Mutations in a nanobody against a KTSC domain-containing protein

The target is a KTSC domain-containing protein from Bacteroidota.

Target sequence: MPSSVVLRINYHLELKALTVTFISGEIYLYENVPEKIYKEFKASVSKGNYLNRKIKKCYRAKKVL

Starting nanobody, numbered sequentially like the target: QVQLVESGGGSAQPGGSLRLSCAVSGSGLRPLEVGWFRQAPGKQRELVARINTEYNETNYADSVKGRFTISRDNGWNTVYLQSNSLKPEDSAVYYCNVFGYNRRIRRLSTYWGQGTQVTVSS

Computed backbone of the complex, before any changes:
């Protein structure tokens, strides 16, 4: 579980790259994320729950900020 | 080449104001998260203020809420931090930061300025 609450998410289709921005100021980059997964994440009721159950399990994170 | 150049730092009295500017140069950069961080001696760098370019949402550290305002021009070529009601604990080096898409290298990247000193006398 991240140390802070998810503030927003962004997706770059050309790169298949998902970024997750936290209230703490941190930004994590997830590469090789299909657009379908981004759309499910964006539509989820709890961004924190979806991140922990799906994104972190399936995709490698890179802290970029 | 993406460059961030801060200006507007200097000395202020308690209760005073400073307006920090960050000139963003380099063709092909599409900013996504733009903000200001600061670092006082012996402390970790901390987020001060940030604005998301897609949603135009702003976020502030609790310590500066109501006193500092982040803004920018329409083209994101200049980002500002209006720093009012300054306190000695606001003394730090202030850094401009941009996270964005660099079209020339086709990557999401983070860029930092060199920093500008803000000193509020006690």

All structures and binding changes here are computed from modelled interfaces, not measured.

The first variant changes the binder's Leu32 to Val and Phe99 to Arg. Leu32, in CDR1, has no steady target contact, while Phe99, in CDR3, lies against the target's Thr19, Ile27 and Val64. Predicted binding falls far short of the parent sequence, meaning the best design so far, here the starting one. The model cannot place the variant reliably. A charge on that largely nonpolar patch is a plausible cause, though the mutations are not separated.

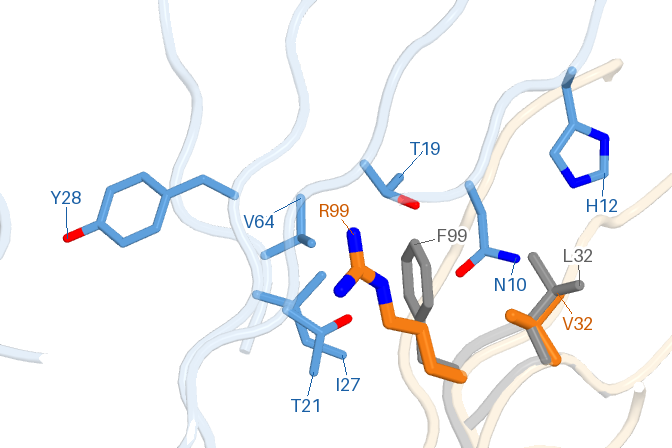
Phe99 to Arg and Leu32 to Val, laid onto the parent pose near target Thr19, Ile27 and Val64, with old side chains gray, new ones orange and target residues blue. Each close-up shows one of several predicted models, with close polar atoms joined by dashes; only those that persist from model to model count as bonds in the text.

Next, Leu108 goes to Tyr and Thr110 to Trp, both in CDR3. Leu108 rests on the target's His12 and Leu15, and Thr110 hydrogen-bonds to the backbone of target Val64. The modelled interface is plausibly much less stable, and its geometry is uncertain. Either large ring could crowd the loop's approach to the target.

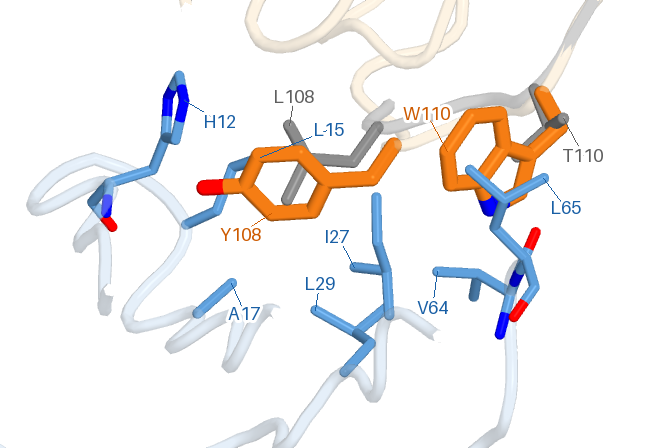
Leu108 to Tyr and Thr110 to Trp, laid onto the parent pose near target His12, Leu15, Val64 and Leu65.

Phe99 to Leu is paired with Arg106 to Lys. Phe99 covers target Thr19, Ile27 and Val64, whereas Arg106, also in CDR3, only grazes target Leu15. Against the parent sequence, the prediction is worse, with no dependable pose. Both mutations are conservative, but leucine may cover the patch less fully than a flat ring does.

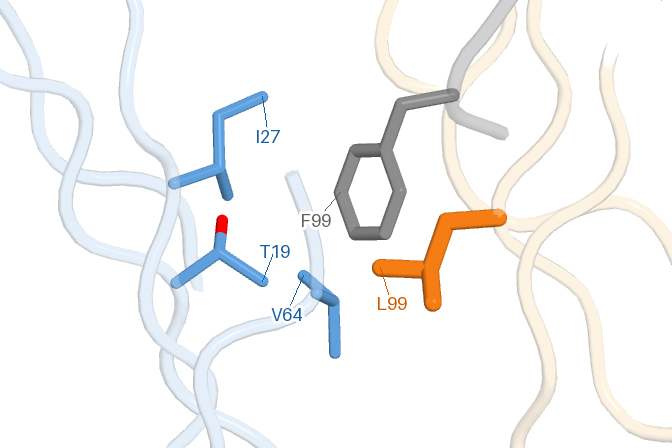
Phe99 to Leu, with target Thr19, Ile27 and Val64.

Another variant combines Tyr55 to Trp with Leu108 to Ile. Tyr55, in CDR2, brushes target Arg8 and Asn10, and Leu108 meets target His12 and Leu15. In summary, this is a large predicted setback, and the binding arrangement is unresolved. Isoleucine branches closer to the backbone and may fit differently, but the bulkier tryptophan could equally be responsible.

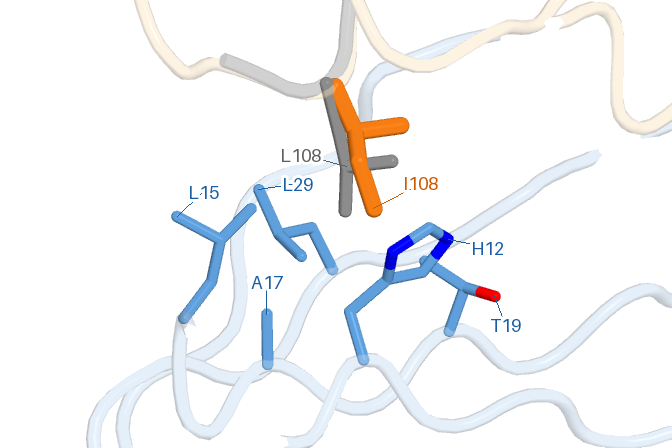
Leu108 to Ile, laid onto the parent pose near target His12 and Leu15.

Arg50 to Trp comes with Phe99 to Tyr. Arg50, in CDR2, lies against target Gly25 and hydrogen-bonds to its backbone, while Phe99 occupies the target's Thr19, Ile27 and Val64 patch. This binder is predicted to hold the target far more loosely, in no well-defined position. Tryptophan may not reproduce arginine's hydrogen bond, and tyrosine's hydroxyl may lack a partner.

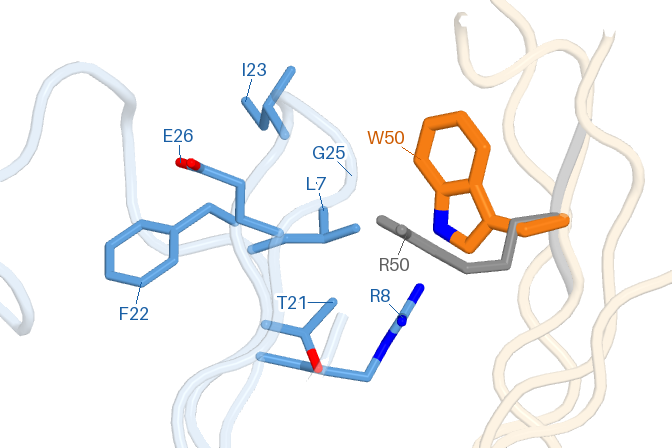
Arg50 to Trp, laid onto the parent pose near target Thr21, Gly25 and Glu26.

Glu54 to Gly is tried with Arg106 to Leu. Glu54, in CDR2, hydrogen-bonds to target Asn10, and Arg106 sits at the edge of target Leu15. The variant's computed binding greatly underperforms the parent sequence, and no trustworthy pose emerges. Glycine gives up a polar side chain and may loosen CDR2, although the leucine's share is unknown.

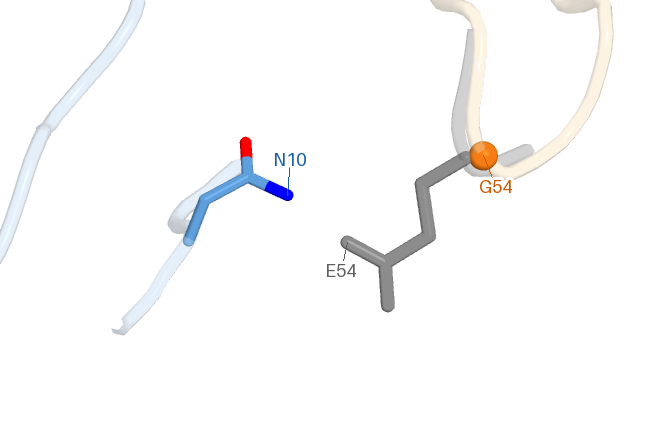
Glu54 to Gly, laid onto the parent pose near target Asn10.

Asn52 to Phe is a single mutation in CDR2, where the asparagine leans on target Arg8. The predicted interface is plausibly far less stable, and the model does not settle on a placement. The ring may disturb the polar contacts that the binder's Glu33, Glu57 and Asn59 make with that arginine.

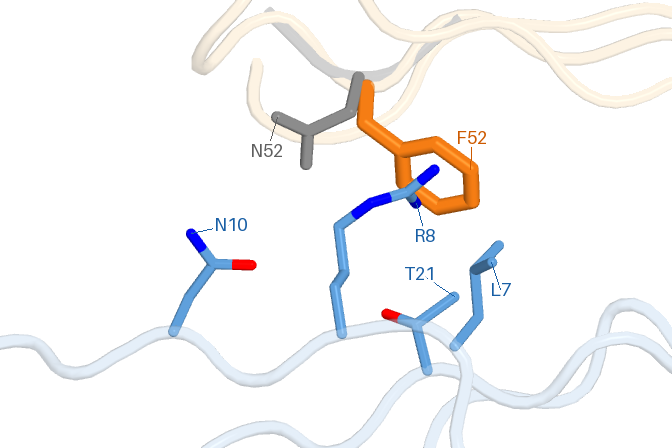
Asn52 to Phe, laid onto the parent pose near target Leu7, Arg8, Asn10 and Thr21.

Tyr55 to Asp replaces the ring that skims target Arg8 and Asn10. The computed result is about equivalent, so the parent sequence stays. Asp55 finds no steady partner. The binder's Arg50 gains contact with target Thr21, while Asn59 loses its hydrogen bond to target Arg8 and Tyr101 leaves target His12. The tyrosine ring appears dispensable.

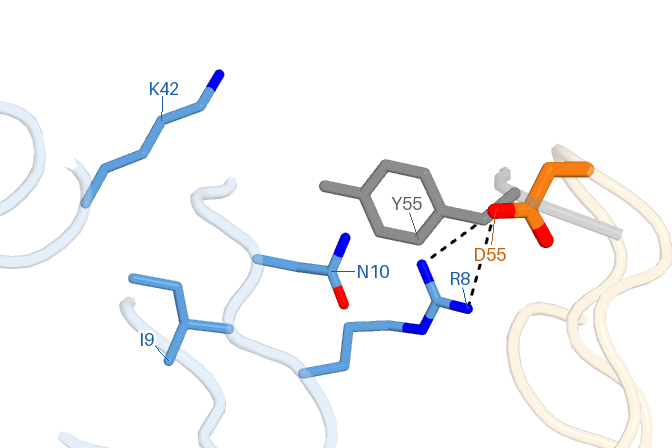
Tyr55 to Asp, with target Arg8, Ile9, Asn10 and Lys42.

Val34 to Leu alters a CDR1 residue with no consistent target contact. The prediction amounts to a neutral change, and the mutation is not kept. Leu34 also stays clear of the target. The hydrogen bond from binder Asn59 to target Arg8 disappears again, which suggests it contributes little.

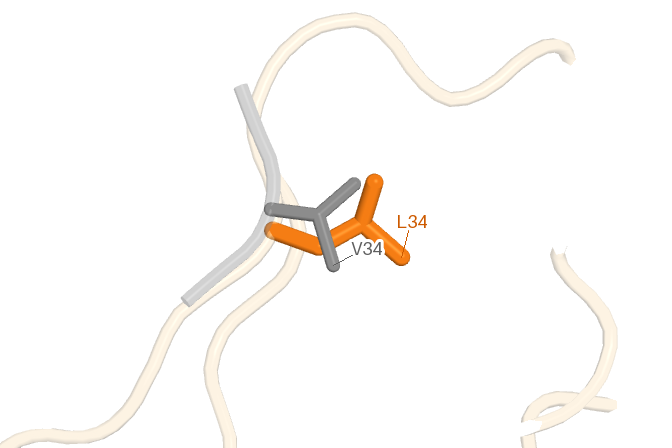
Val34 to Leu, with no target residue close enough to be drawn.

Leu108 to Asn changes only the side chain resting on target His12 and Leu15. The variant is expected to bind far more loosely, and its pose is undetermined. Asparagine is similar in size but polar, so nonpolar contact probably matters here. The variants containing Tyr108 and Ile108 hint that shape matters too, though each carries another mutation.

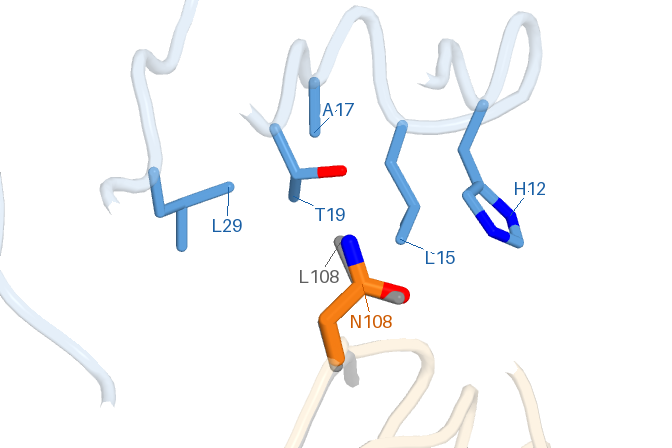
Leu108 to Asn, laid onto the parent pose near target His12, Leu15 and Ala17.

Asn52 to Trp is combined with Asn97 to Met. Asn52 contacts target Arg8, and Asn97, at the base of CDR3, contacts target Leu65. Modelled binding trails the parent sequence by a wide margin, without a reliable placement. Tryptophan may disturb the surroundings of Arg8, as suspected for phenylalanine, but methionine's effect cannot be separated.

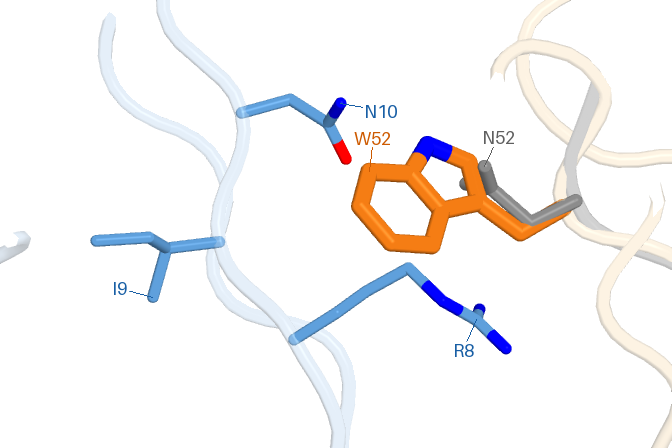
Asn52 to Trp, laid onto the parent pose near target Arg8, Ile9 and Asn10.

Arg106 to Ala accompanies Thr110 to Met. Arg106 makes glancing contact with target Leu15, and Thr110 bonds to the backbone of target Val64. The computed interface is plausibly less stable. Ala106 still grazes Leu15, and Met110 trades the hydrogen bond for packing against target Val64 and Leu65. The binder's Tyr101 loses target His12. The added nonpolar contact does not appear to offset the costs of this pair.

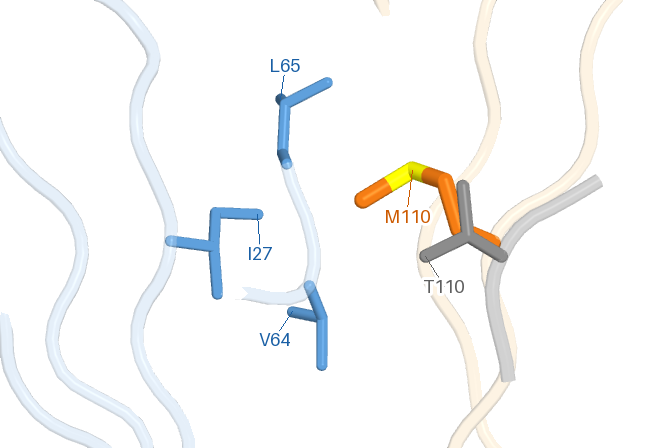
Thr110 to Met, with target Ile27, Val64 and Leu65.

Thr110 to Ala, on its own, removes the hydroxyl that bonds to the target's Val64 backbone. The prediction is better, and this variant becomes the parent sequence. Ala110 only lightly touches target Val64 and Leu65, and binder Tyr101 again loses target His12. These contacts do not explain the gain. A smaller side chain may let CDR3 settle more comfortably against the target's C-terminal strand.

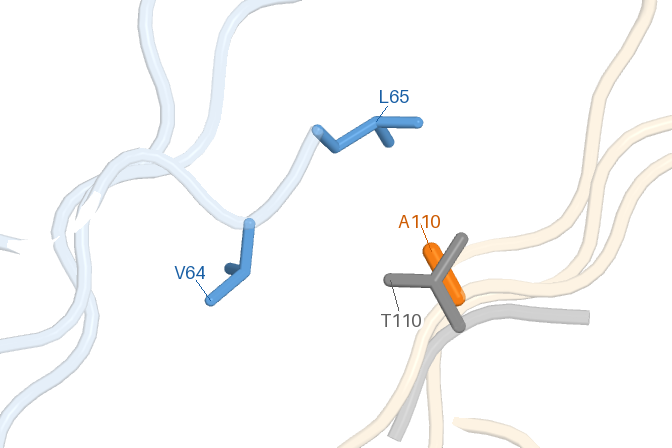
Thr110 to Ala, with target Val64 and Leu65.

On the Ala110 background, Glu33 goes to Trp and Arg50 to Asn. Glu33, in CDR1, forms a salt bridge with target Arg8 and touches target Ile27, while Arg50 bonds to the target's Gly25 backbone. The prediction is a major setback, with an uncertain pose. Tryptophan cannot form the salt bridge, and asparagine is probably too short to reach Gly25.

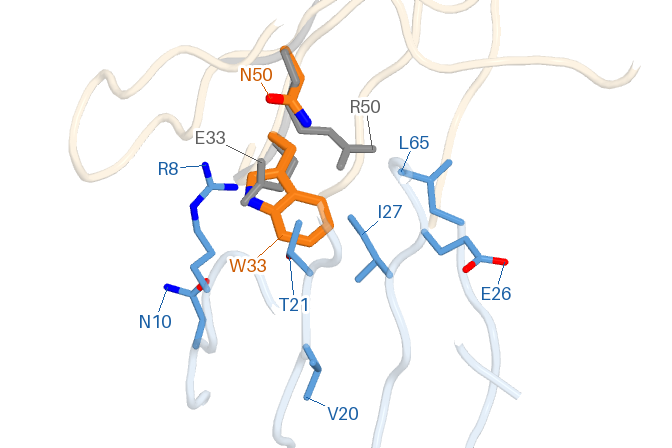
Glu33 to Trp and Arg50 to Asn, laid onto the parent pose near target Arg8, Thr21 and Ile27.

Asn52 to Phe returns, now alongside Ala110, replacing the asparagine next to target Arg8. Predicted binding is much looser than for the parent sequence. This time contacts can be read: Phe52 lies against target Arg8 and Asn10. The binder's Glu33 loses both its Arg8 salt bridge and target Ile27, and Glu54 loses its bond to target Asn10. The ring seems to displace polar contacts without enough in return.

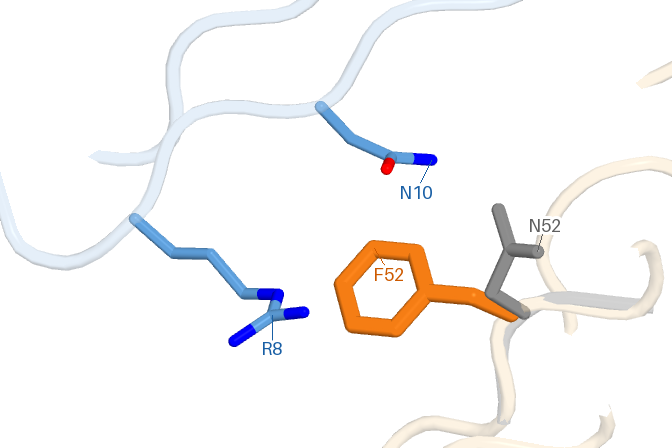
Asn52 to Phe, with the old binder laid onto the new pose near target Arg8 and Asn10.

Arg50 to Ala strips away the side chain that reaches target Gly25 and its backbone. The variant's predicted binding badly underperforms the parent sequence, and the model finds no convincing placement. This isolates Arg50 as a likely anchor, consistent with the variants containing Trp50 and Asn50. Glycine has no side chain, so its backbone is accessible to a long hydrogen-bond donor.

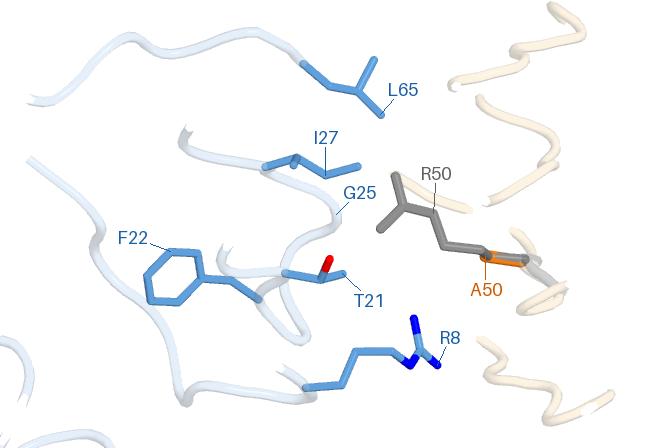
Arg50 to Ala, laid onto the parent pose near target Thr21, Gly25 and Ile27.

Ala110 to Gly removes the methyl group that skims target Val64 and Leu65. The modelled interface is plausibly far less stable. Gly110 keeps the same faint contacts, so these offer no explanation. Glycine may make the end of CDR3 too flexible, whereas alanine is small but still restrains the backbone.

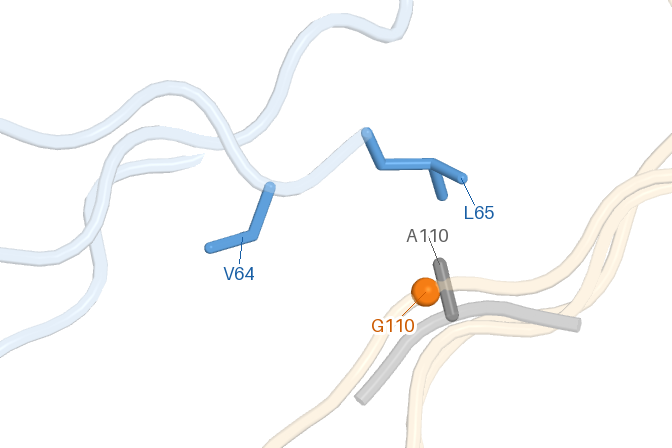
Ala110 to Gly, with target Val64 and Leu65.

Asn52 to Phe and Tyr55 to Asp are now made together. In the parent sequence, Asn52 rests on target Arg8 and Tyr55 just reaches target Asn10. The prediction is far better, and both mutations are carried forward. Phe52 sits against target Leu7, Arg8 and Thr21, and Asp55 forms a salt bridge with Arg8. The binder's Glu33 leaves Arg8 and Ile27 to pack and hydrogen-bond with target Thr21, which Arg50 also contacts. Glu54 loses target Asn10.

Separately, Phe52 is strongly unfavorable in the predictions, and Asp55 is neutral on the starting sequence, so the gain appears cooperative. Asp55 plausibly replaces the salt bridge that Phe52 costs Glu33, and removing the tyrosine may give the new ring room.

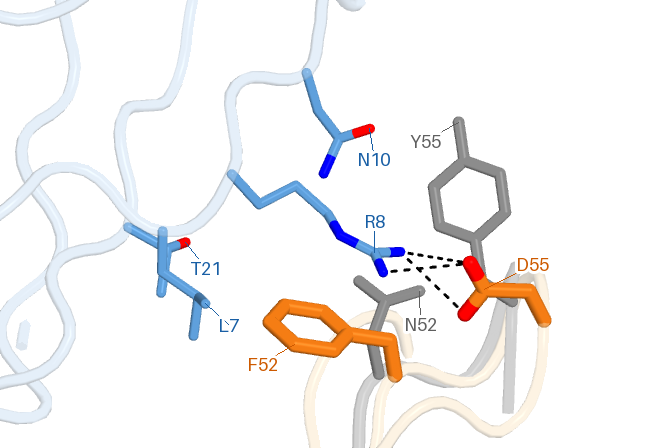
Asn52 to Phe and Tyr55 to Asp, with target Leu7, Arg8, Asn10 and Thr21.

The best design overall carries Asn52 to Phe, Tyr55 to Asp and Thr110 to Ala. It is predicted to bind far better than the starting nanobody, with a confidently modelled interface.

Final sequence: QVQLVESGGGSAQPGGSLRLSCAVSGSGLRPLEVGWFRQAPGKQRELVARIFTEDNETNYADSVKGRFTISRDNGWNTVYLQSNSLKPEDSAVYYCNVFGYNRRIRRLSAYWGQGTQVTVSS

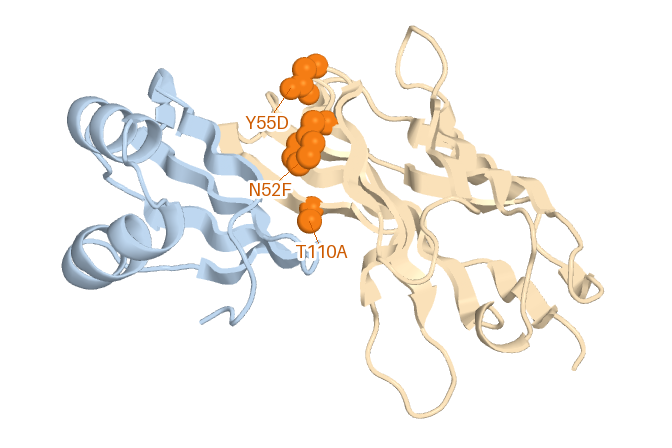
The whole final complex, with the target pale blue, the binder pale orange and side chains that differ from the start as orange spheres.

The predictions favor a binder that meets target Arg8 with acidic side chains, here Asp55 and Glu57, and covers target Leu7, Arg8 and Thr21 with Phe52. Beside these, Glu33 hydrogen-bonds to target Thr21 and the long Arg50 side chain reaches the target's Gly25 backbone. The binder's Arg30 adds a salt bridge to target Glu14, though no variant tests it.

The remaining surface appears to favor well-fitted, mostly nonpolar contact: Leu108 on target His12 and Leu15, and Phe99 on target Thr19, Ile27 and Val64, although Phe99 is only ever changed in pairs. Framework residues Phe37 and Trp112 join Asn97 around target Leu65, and alanine is the best residue tried at binder position 110. The predictions argue against shortening Arg50, making position 108 polar, placing glycine or probably a bulky residue at 110, and introducing Phe52 without Asp55.